A nanobody against a Bacillus glycosyltransferase

Our target is a family 2 glycosyltransferase from Bacillus, or possibly one domain of it: MEAKVSVIVPVYNSEKFISKCLESIIRQTYKNIEILIINDGSSDESETIINVYQKIDHRITYYYQNNSGPSKARNRGILNATGEYVIFLDSDDTVHENYVMYLLNEMISSNSDLVCCGYKDISRYGMLNCSDFNFESSYFCKFLHEDGL

Our starting binder is a nanobody of 126 residues: EVQLVESGGGLVQAGDSLRLSCTASGRSISTSRVAWFRQAPGKEREFVSVINGRFGVTDYADSVRGRFSISADSAKNTVYLQMNSLKPEDTAVYYCAVKVPRGTGDVYSPDAGYHWGQGTQVTVSS

The site on the target centres on a helical stretch carrying Arg76, Ile78, Leu79 and Asn80. A loop from Ala81 to Glu84 follows, and Tyr63 and Val86 lie on nearby strands. The nanobody covers the hydrophobic part with its CDR2 loop, while CDR1 and CDR3 meet at the target's Asn80. Numbering runs sequentially along each chain and follows no antibody scheme.

Every structure and binding effect here is computed, and none is measured. All mutations are in the binder, and each candidate is built from and compared with the incumbent, the best design so far.

We begin with Val107→Ser, in CDR3, and the predicted verdict is destabilizing for binding. Valine rests against the target's Leu79 and Asn80, and its backbone hydrogen-bonds to Asn80. With serine, no reliable bound arrangement emerges. Serine keeps the same backbone, so the likely loss is the hydrophobic side chain.

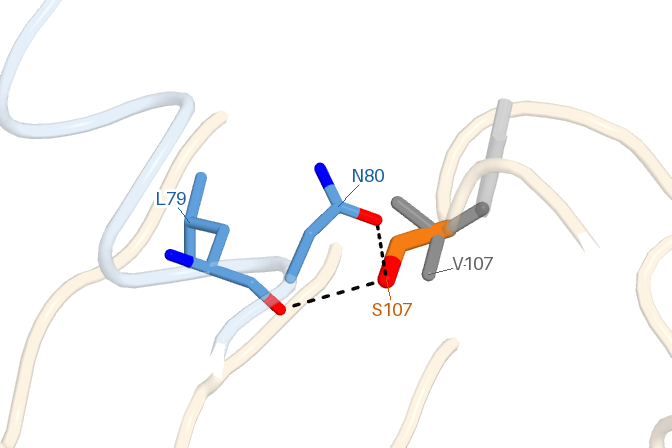
Val107→Ser beside the target's Leu79 and Asn80, with the old side chain gray, the new one orange and target residues blue. Throughout, dashed lines are the polar contacts of just the one model drawn; the text goes by what most predictions agree on, which may be fewer bonds.

With Thr58→Val, the binder is predicted to grip the target about the same. This CDR2 position only grazes the target's Leu79, before and after, so trading a hydroxyl for a methyl seems to matter little. The incumbent stays.

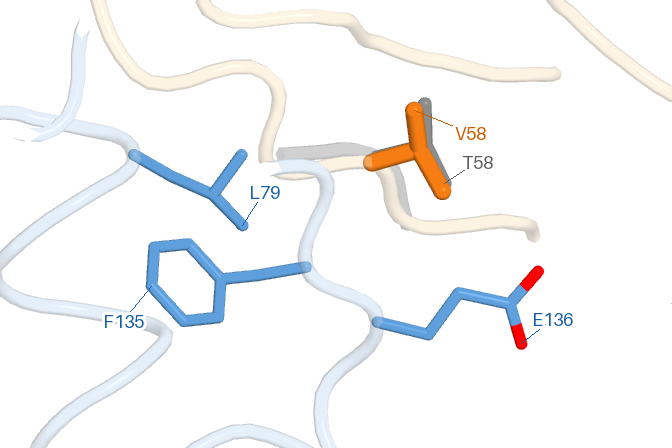
Thr58→Val, with the target's Leu79, Phe135 and Glu136.

If the binder is given Ser32→Glu in CDR1 and Gly53→Val in CDR2, it is expected to bind better. Neither position holds a steady contact with the target in either design, so the contacts don't explain the gain, and we cannot divide the credit. This becomes the incumbent, and both mutations carry forward.

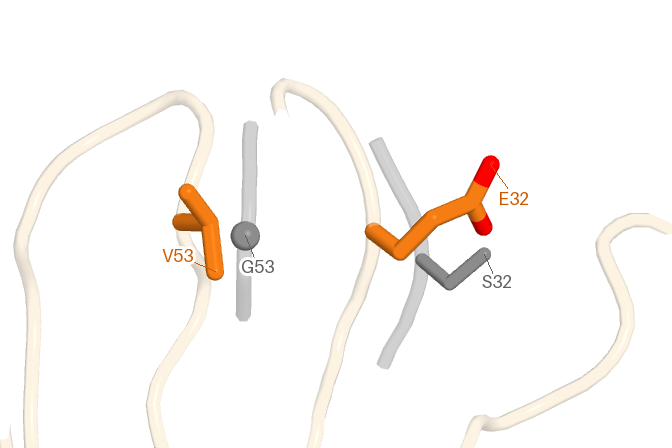
Ser32→Glu and Gly53→Val, with no target residue close enough to draw.

With Gly105→Arg in place, the modelled binder plausibly binds worse. The CDR3 glycine brushes the target's Tyr63 and Asn80, whereas arginine finds no lasting partner. The binder shifts, and its Val107 comes off the target's Leu79. Perhaps the loop needs glycine's small size or flexibility here. We keep the incumbent.

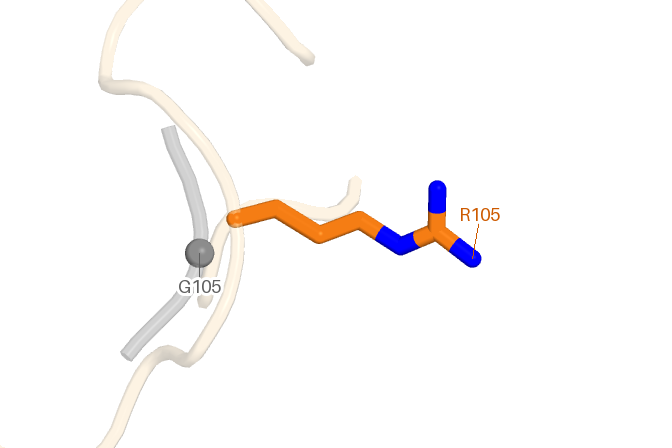
Gly105→Arg, with no target residue close enough to draw.

The candidate with Phe55→Ser and Asp106→Ser is greatly impaired in predicted binding. Phe55, in CDR2, lies against the target's Ile78 and Val86. Asp106, in CDR3, touches the target's Tyr63, forms a salt bridge with Arg76 and hydrogen-bonds to Asn80. With the ring and the charge both gone, the complex cannot be placed with confidence. Either loss might be responsible, and we keep neither mutation.

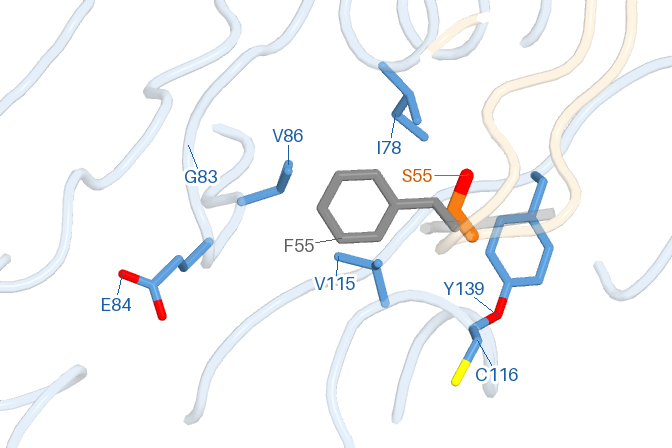
Phe55→Ser, laid onto the earlier design's pose, with target residues including Ile78, Glu84 and Val86.

Next come Val57→Phe, Asp106→Val and Tyr108→Val, and the computed verdict is strongly destabilizing. In the incumbent, Val57 sits against the target's Ile78, Leu79 and Tyr139, while Asp106 and Tyr108 both engage its Arg76. The candidate has no dependable binding mode. Stripping the arginine of those partners could explain that, as could crowding from the new phenylalanine. The incumbent stands.

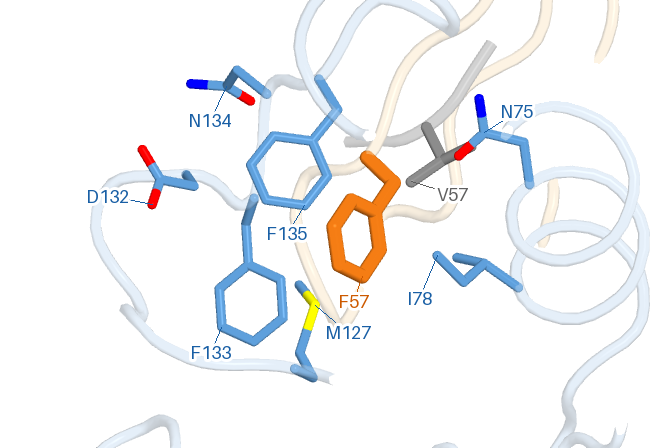
Val57→Phe, with target residues including Asn75, Ile78 and Phe135.

With Val50→His, the binder is predicted to grip far worse. Valine, at the start of CDR2, presses on the target's Leu79, and with histidine the placement becomes uncertain. This single change suggests that a larger, more polar ring is a poor partner for that leucine. Valine stays.

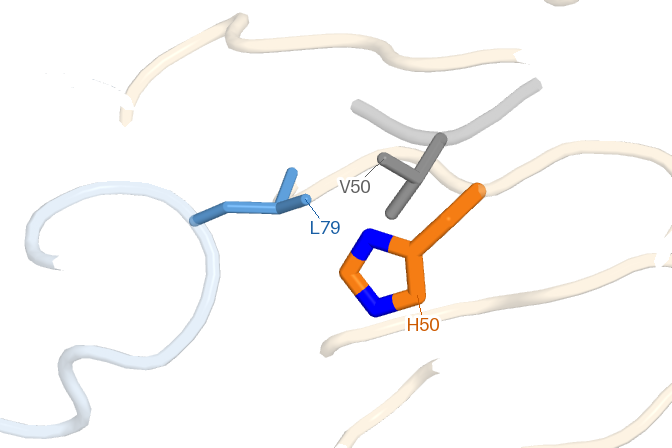
Val50→His beside the target's Leu79.

Give the binder Phe55→Ser and Tyr108→Trp, and it is expected to bind much worse. The first removes the ring that covers the target's Ile78 and Val86, and the second enlarges the ring lying against its Arg76. No convincing complex results. Serine at 55 has now appeared in two large drops, which casts suspicion on it, though never as a lone change. We set this candidate aside.

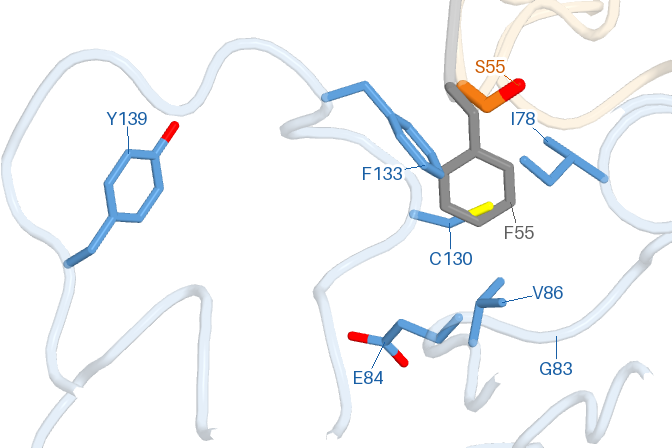
Phe55→Ser, with target residues including Ile78, Val86 and Phe133.

With Val50→Leu, Phe55→Asn and Pro101→Ile in place, the modelled binder plausibly binds far worse, and its position on the target is unresolved. Leucine adds bulk where valine meets the target's Leu79, and asparagine offers little hydrophobic surface to Ile78 and Val86. The proline only skims the target's Thr82, but may help shape CDR3. We cannot separate these effects, and none of the mutations is kept.

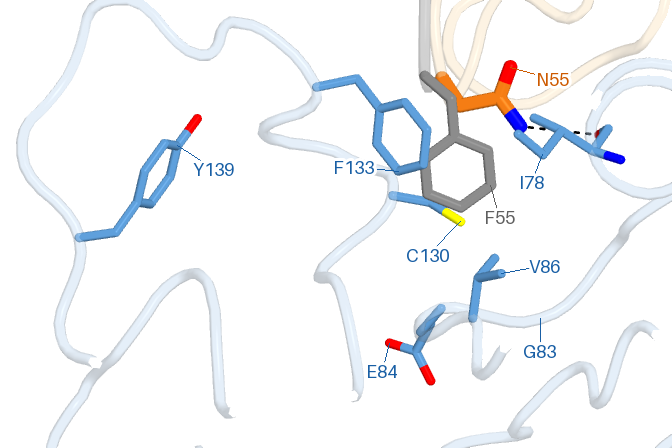
Phe55→Asn, with target residues including Ile78, Gly83 and Val86.

For Thr58→Asn, predicted binding is essentially unchanged. Asparagine has the same glancing contact with the target's Leu79 as threonine. Since valine is also tolerated, this position appears to contribute little. The incumbent keeps its threonine.

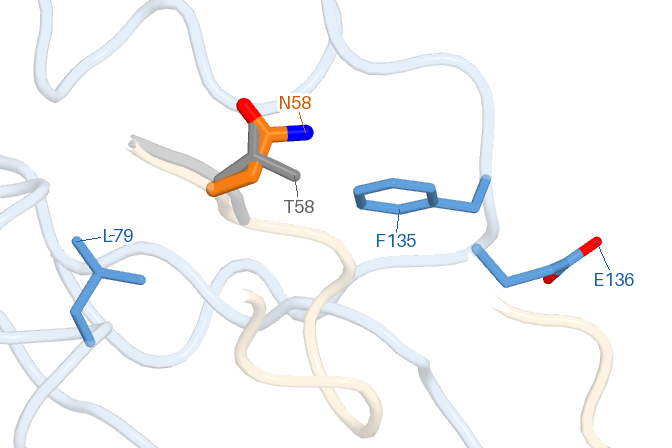
Thr58→Asn, with the target's Leu79, Phe135 and Glu136.

Now take Asn52→Asp, Phe55→Tyr and Gly56→Leu, all in CDR2. The predicted verdict is destabilizing. Asn52 hydrogen-bonds to the backbone of the target's Ile78 and leans on Leu79, but aspartate hardly reaches either, perhaps because it cannot donate a hydrogen bond to a carbonyl. Tyr55 keeps the contact with Ile78 but not Val86, and position 56 has no steady contact either way.

The whole binder shifts as well. Its Arg33 moves from the backbone of the target's Asn80 to that of Ile78 and Leu79, its Asp106 loses the bond to Asn80, and its Asp59 leaves Leu79. No single mutation can be blamed, and the incumbent holds.

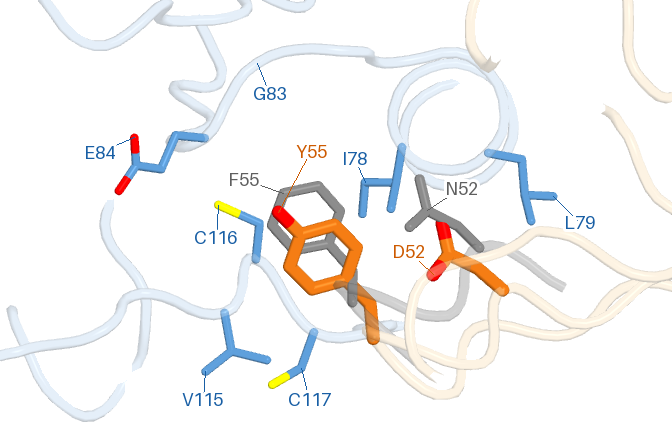
Phe55→Tyr and Asn52→Asp, with target residues including Ile78, Leu79 and Gly83.

With Arg33→Val and Phe55→Val, the computed grip is worse. Arg33, in CDR1, hydrogen-bonds to the backbone of the target's Asn80, which a valine side chain cannot do, and Val33 merely grazes Leu79. Val55 leaves the target's Ile78 and Val86 for Cys130 and Phe133, and the binder's Arg54 follows, from Glu84 to Cys130 and Ser131. The binder's Asn52 and Asp59 also slip off Leu79. The new contacts apparently do not repay the old ones, so the incumbent remains.

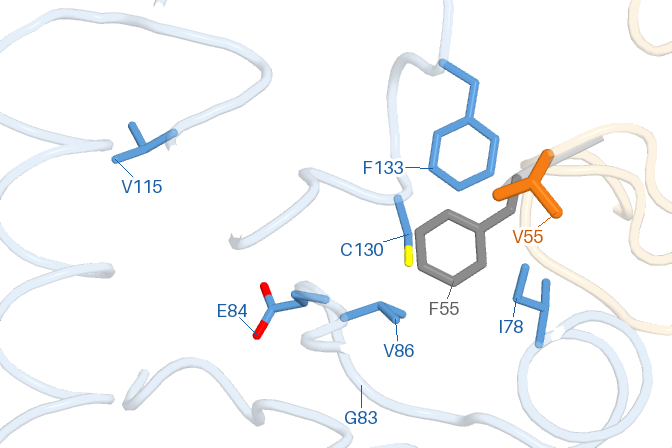
Phe55→Val, with target residues including Ile78, Val86, Cys130 and Phe133.

If the binder is given Arg33→Leu, Asn52→Ile and Gly56→Ile, it is expected to bind far worse. Hydrocarbon replaces the side chains that hydrogen-bond to the target's backbone at Asn80 and Ile78, and no trustworthy arrangement is found. Those backbone groups probably need polar partners, although losing the flexible Gly56, which has no steady contact, could also contribute. Nothing carries forward.

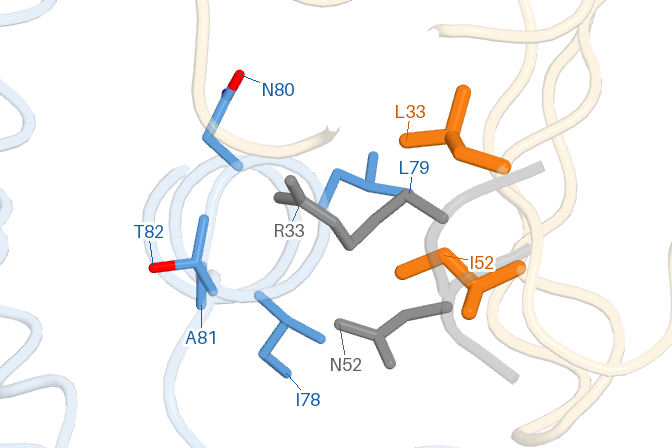
Asn52→Ile and Arg33→Leu, with the target's Ile78 through Thr82.

With Ser28→Thr in CDR1, and Thr104→Arg and Gly113→Asp in CDR3, the modelled binder plausibly binds better. None of the new residues touches the target steadily. Position 104 gives up a faint contact with the target's Thr61, and the binder's Asp59 comes away from Leu79, so the contacts offer no explanation. All three mutations enter the new incumbent.

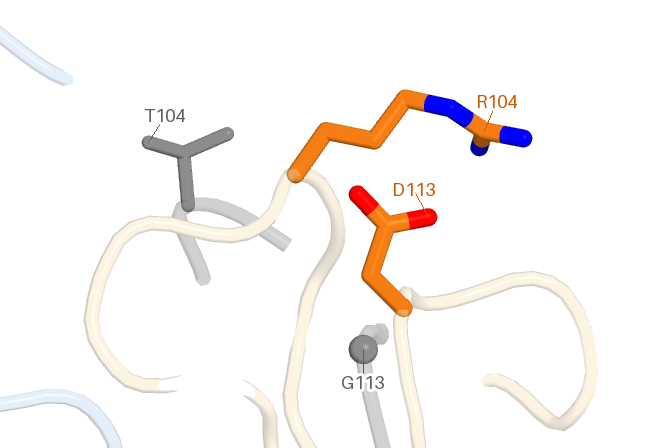
Thr104→Arg and Gly113→Asp, with no target residue close enough to draw.

For Gly105→His with Val107→Asn, predicted binding is severely impaired, and the complex is left undefined. Histidine adds bulk where glycine just reaches the target's Asn80, and asparagine puts a polar group where valine meets Leu79 and Asn80. Both positions have already fared worse when changed alone, so either could contribute here. The incumbent is retained.

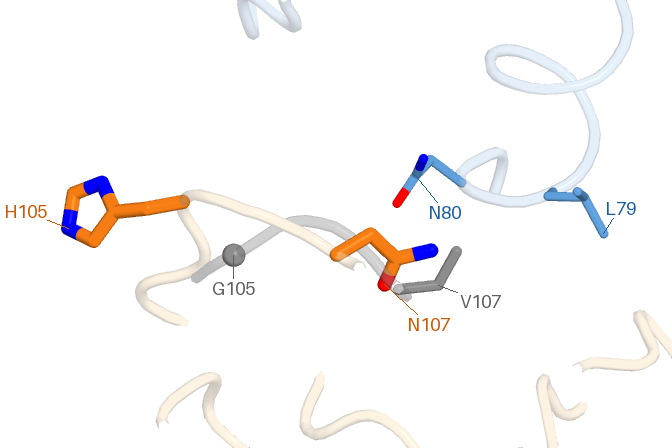
Val107→Asn and Gly105→His, laid onto the earlier design's pose, with the target's Leu79 and Asn80.

We turn to Phe55→Tyr on its own, and the computed verdict is stabilizing for binding. The ring still covers the target's Ile78 and Val86, and now meets Ala81 too. Tyrosine also hydrogen-bonds to the backbone of the target's Gly83, presumably through its hydroxyl, and the binder's Arg54 settles against that glycine.

Tyrosine seems to suit a hydrophobic patch edged by accessible backbone. Its earlier appearance in a poorer candidate therefore probably reflects the accompanying changes at 52 and 56. This is our new incumbent.

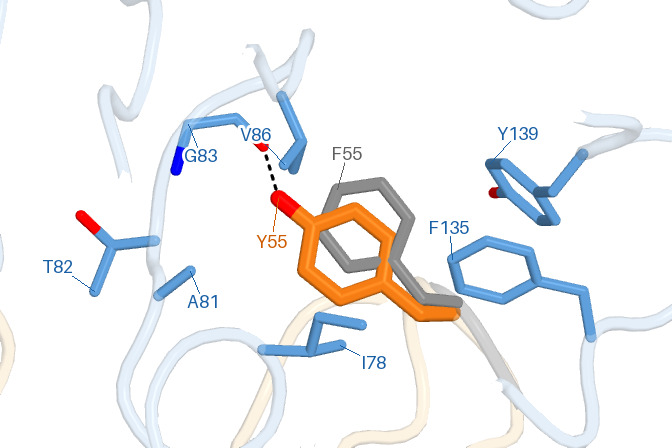
Phe55→Tyr, with target residues including Ile78, Ala81, Gly83 and Val86.

With Asn52→Pro, the binder is predicted to grip far worse. Proline still touches the target's Leu79, but cannot supply asparagine's hydrogen bonds to the backbone of Ile78 and Ala81. The binder's Val50 and Val107 both lose Leu79, and its Asp106 loses the bond to Asn80, while Tyr55 picks up the target's Cys130. Asparagine appears to hold the surrounding interface in register, though proline may also distort the loop. Asparagine stays.

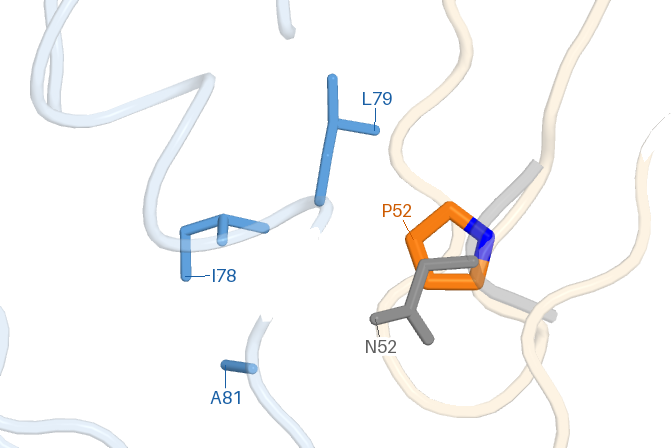
Asn52→Pro, with the target's Ile78, Leu79 and Ala81.

The best design overall, then, carries Ser28→Thr, Ser32→Glu, Gly53→Val, Phe55→Tyr, Thr104→Arg and Gly113→Asp. It is predicted to bind far better than the start, with a confidently modelled interface.

Here is its sequence: EVQLVESGGGLVQAGDSLRLSCTASGRTISTERVAWFRQAPGKEREFVSVINVRYGVTDYADSVRGRFSISADSAKNTVYLQMNSLKPEDTAVYYCAVKVPRGRGDVYSPDADYHWGQGTQVTVSS

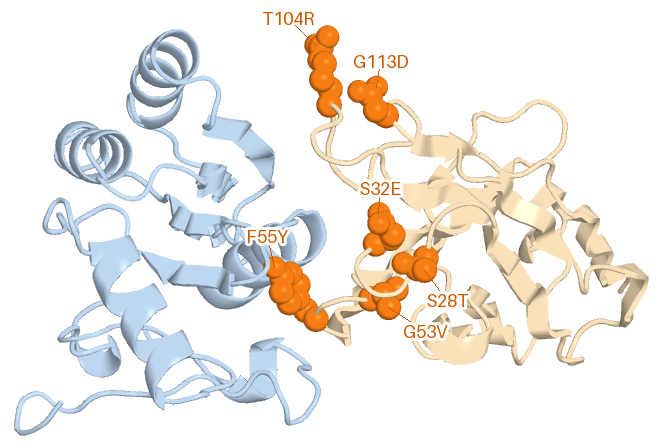
The final complex, with the target pale blue, the binder pale orange and side chains that differ from the start as orange spheres.

So what does this target want? The predictions favor compact hydrophobic side chains around its Leu79, supplied by the binder's Val50, Val57 and Val107, and an aromatic ring at binder position 55 over Ile78 and Val86, preferably tyrosine to reach the Gly83 backbone. They favor hydrogen-bond donors for the backbone from Ile78 to Ala81, supplied by Asn52 and Arg33. They also favor keeping the binder's acidic Asp106 and aromatic Tyr108 against the target's Arg76. The evidence is most direct for positions 50, 52, 55 and 107, since 33, 57, 106 and 108 change only alongside others.

On the same computed evidence, avoid polar replacements at binder positions 50 and 107, small side chains at 55, bulk at 105, and any residue at 52 that cannot donate hydrogen bonds. Position 58 is tolerant, and positions without steady contacts can bring predicted gains for reasons the interface does not reveal.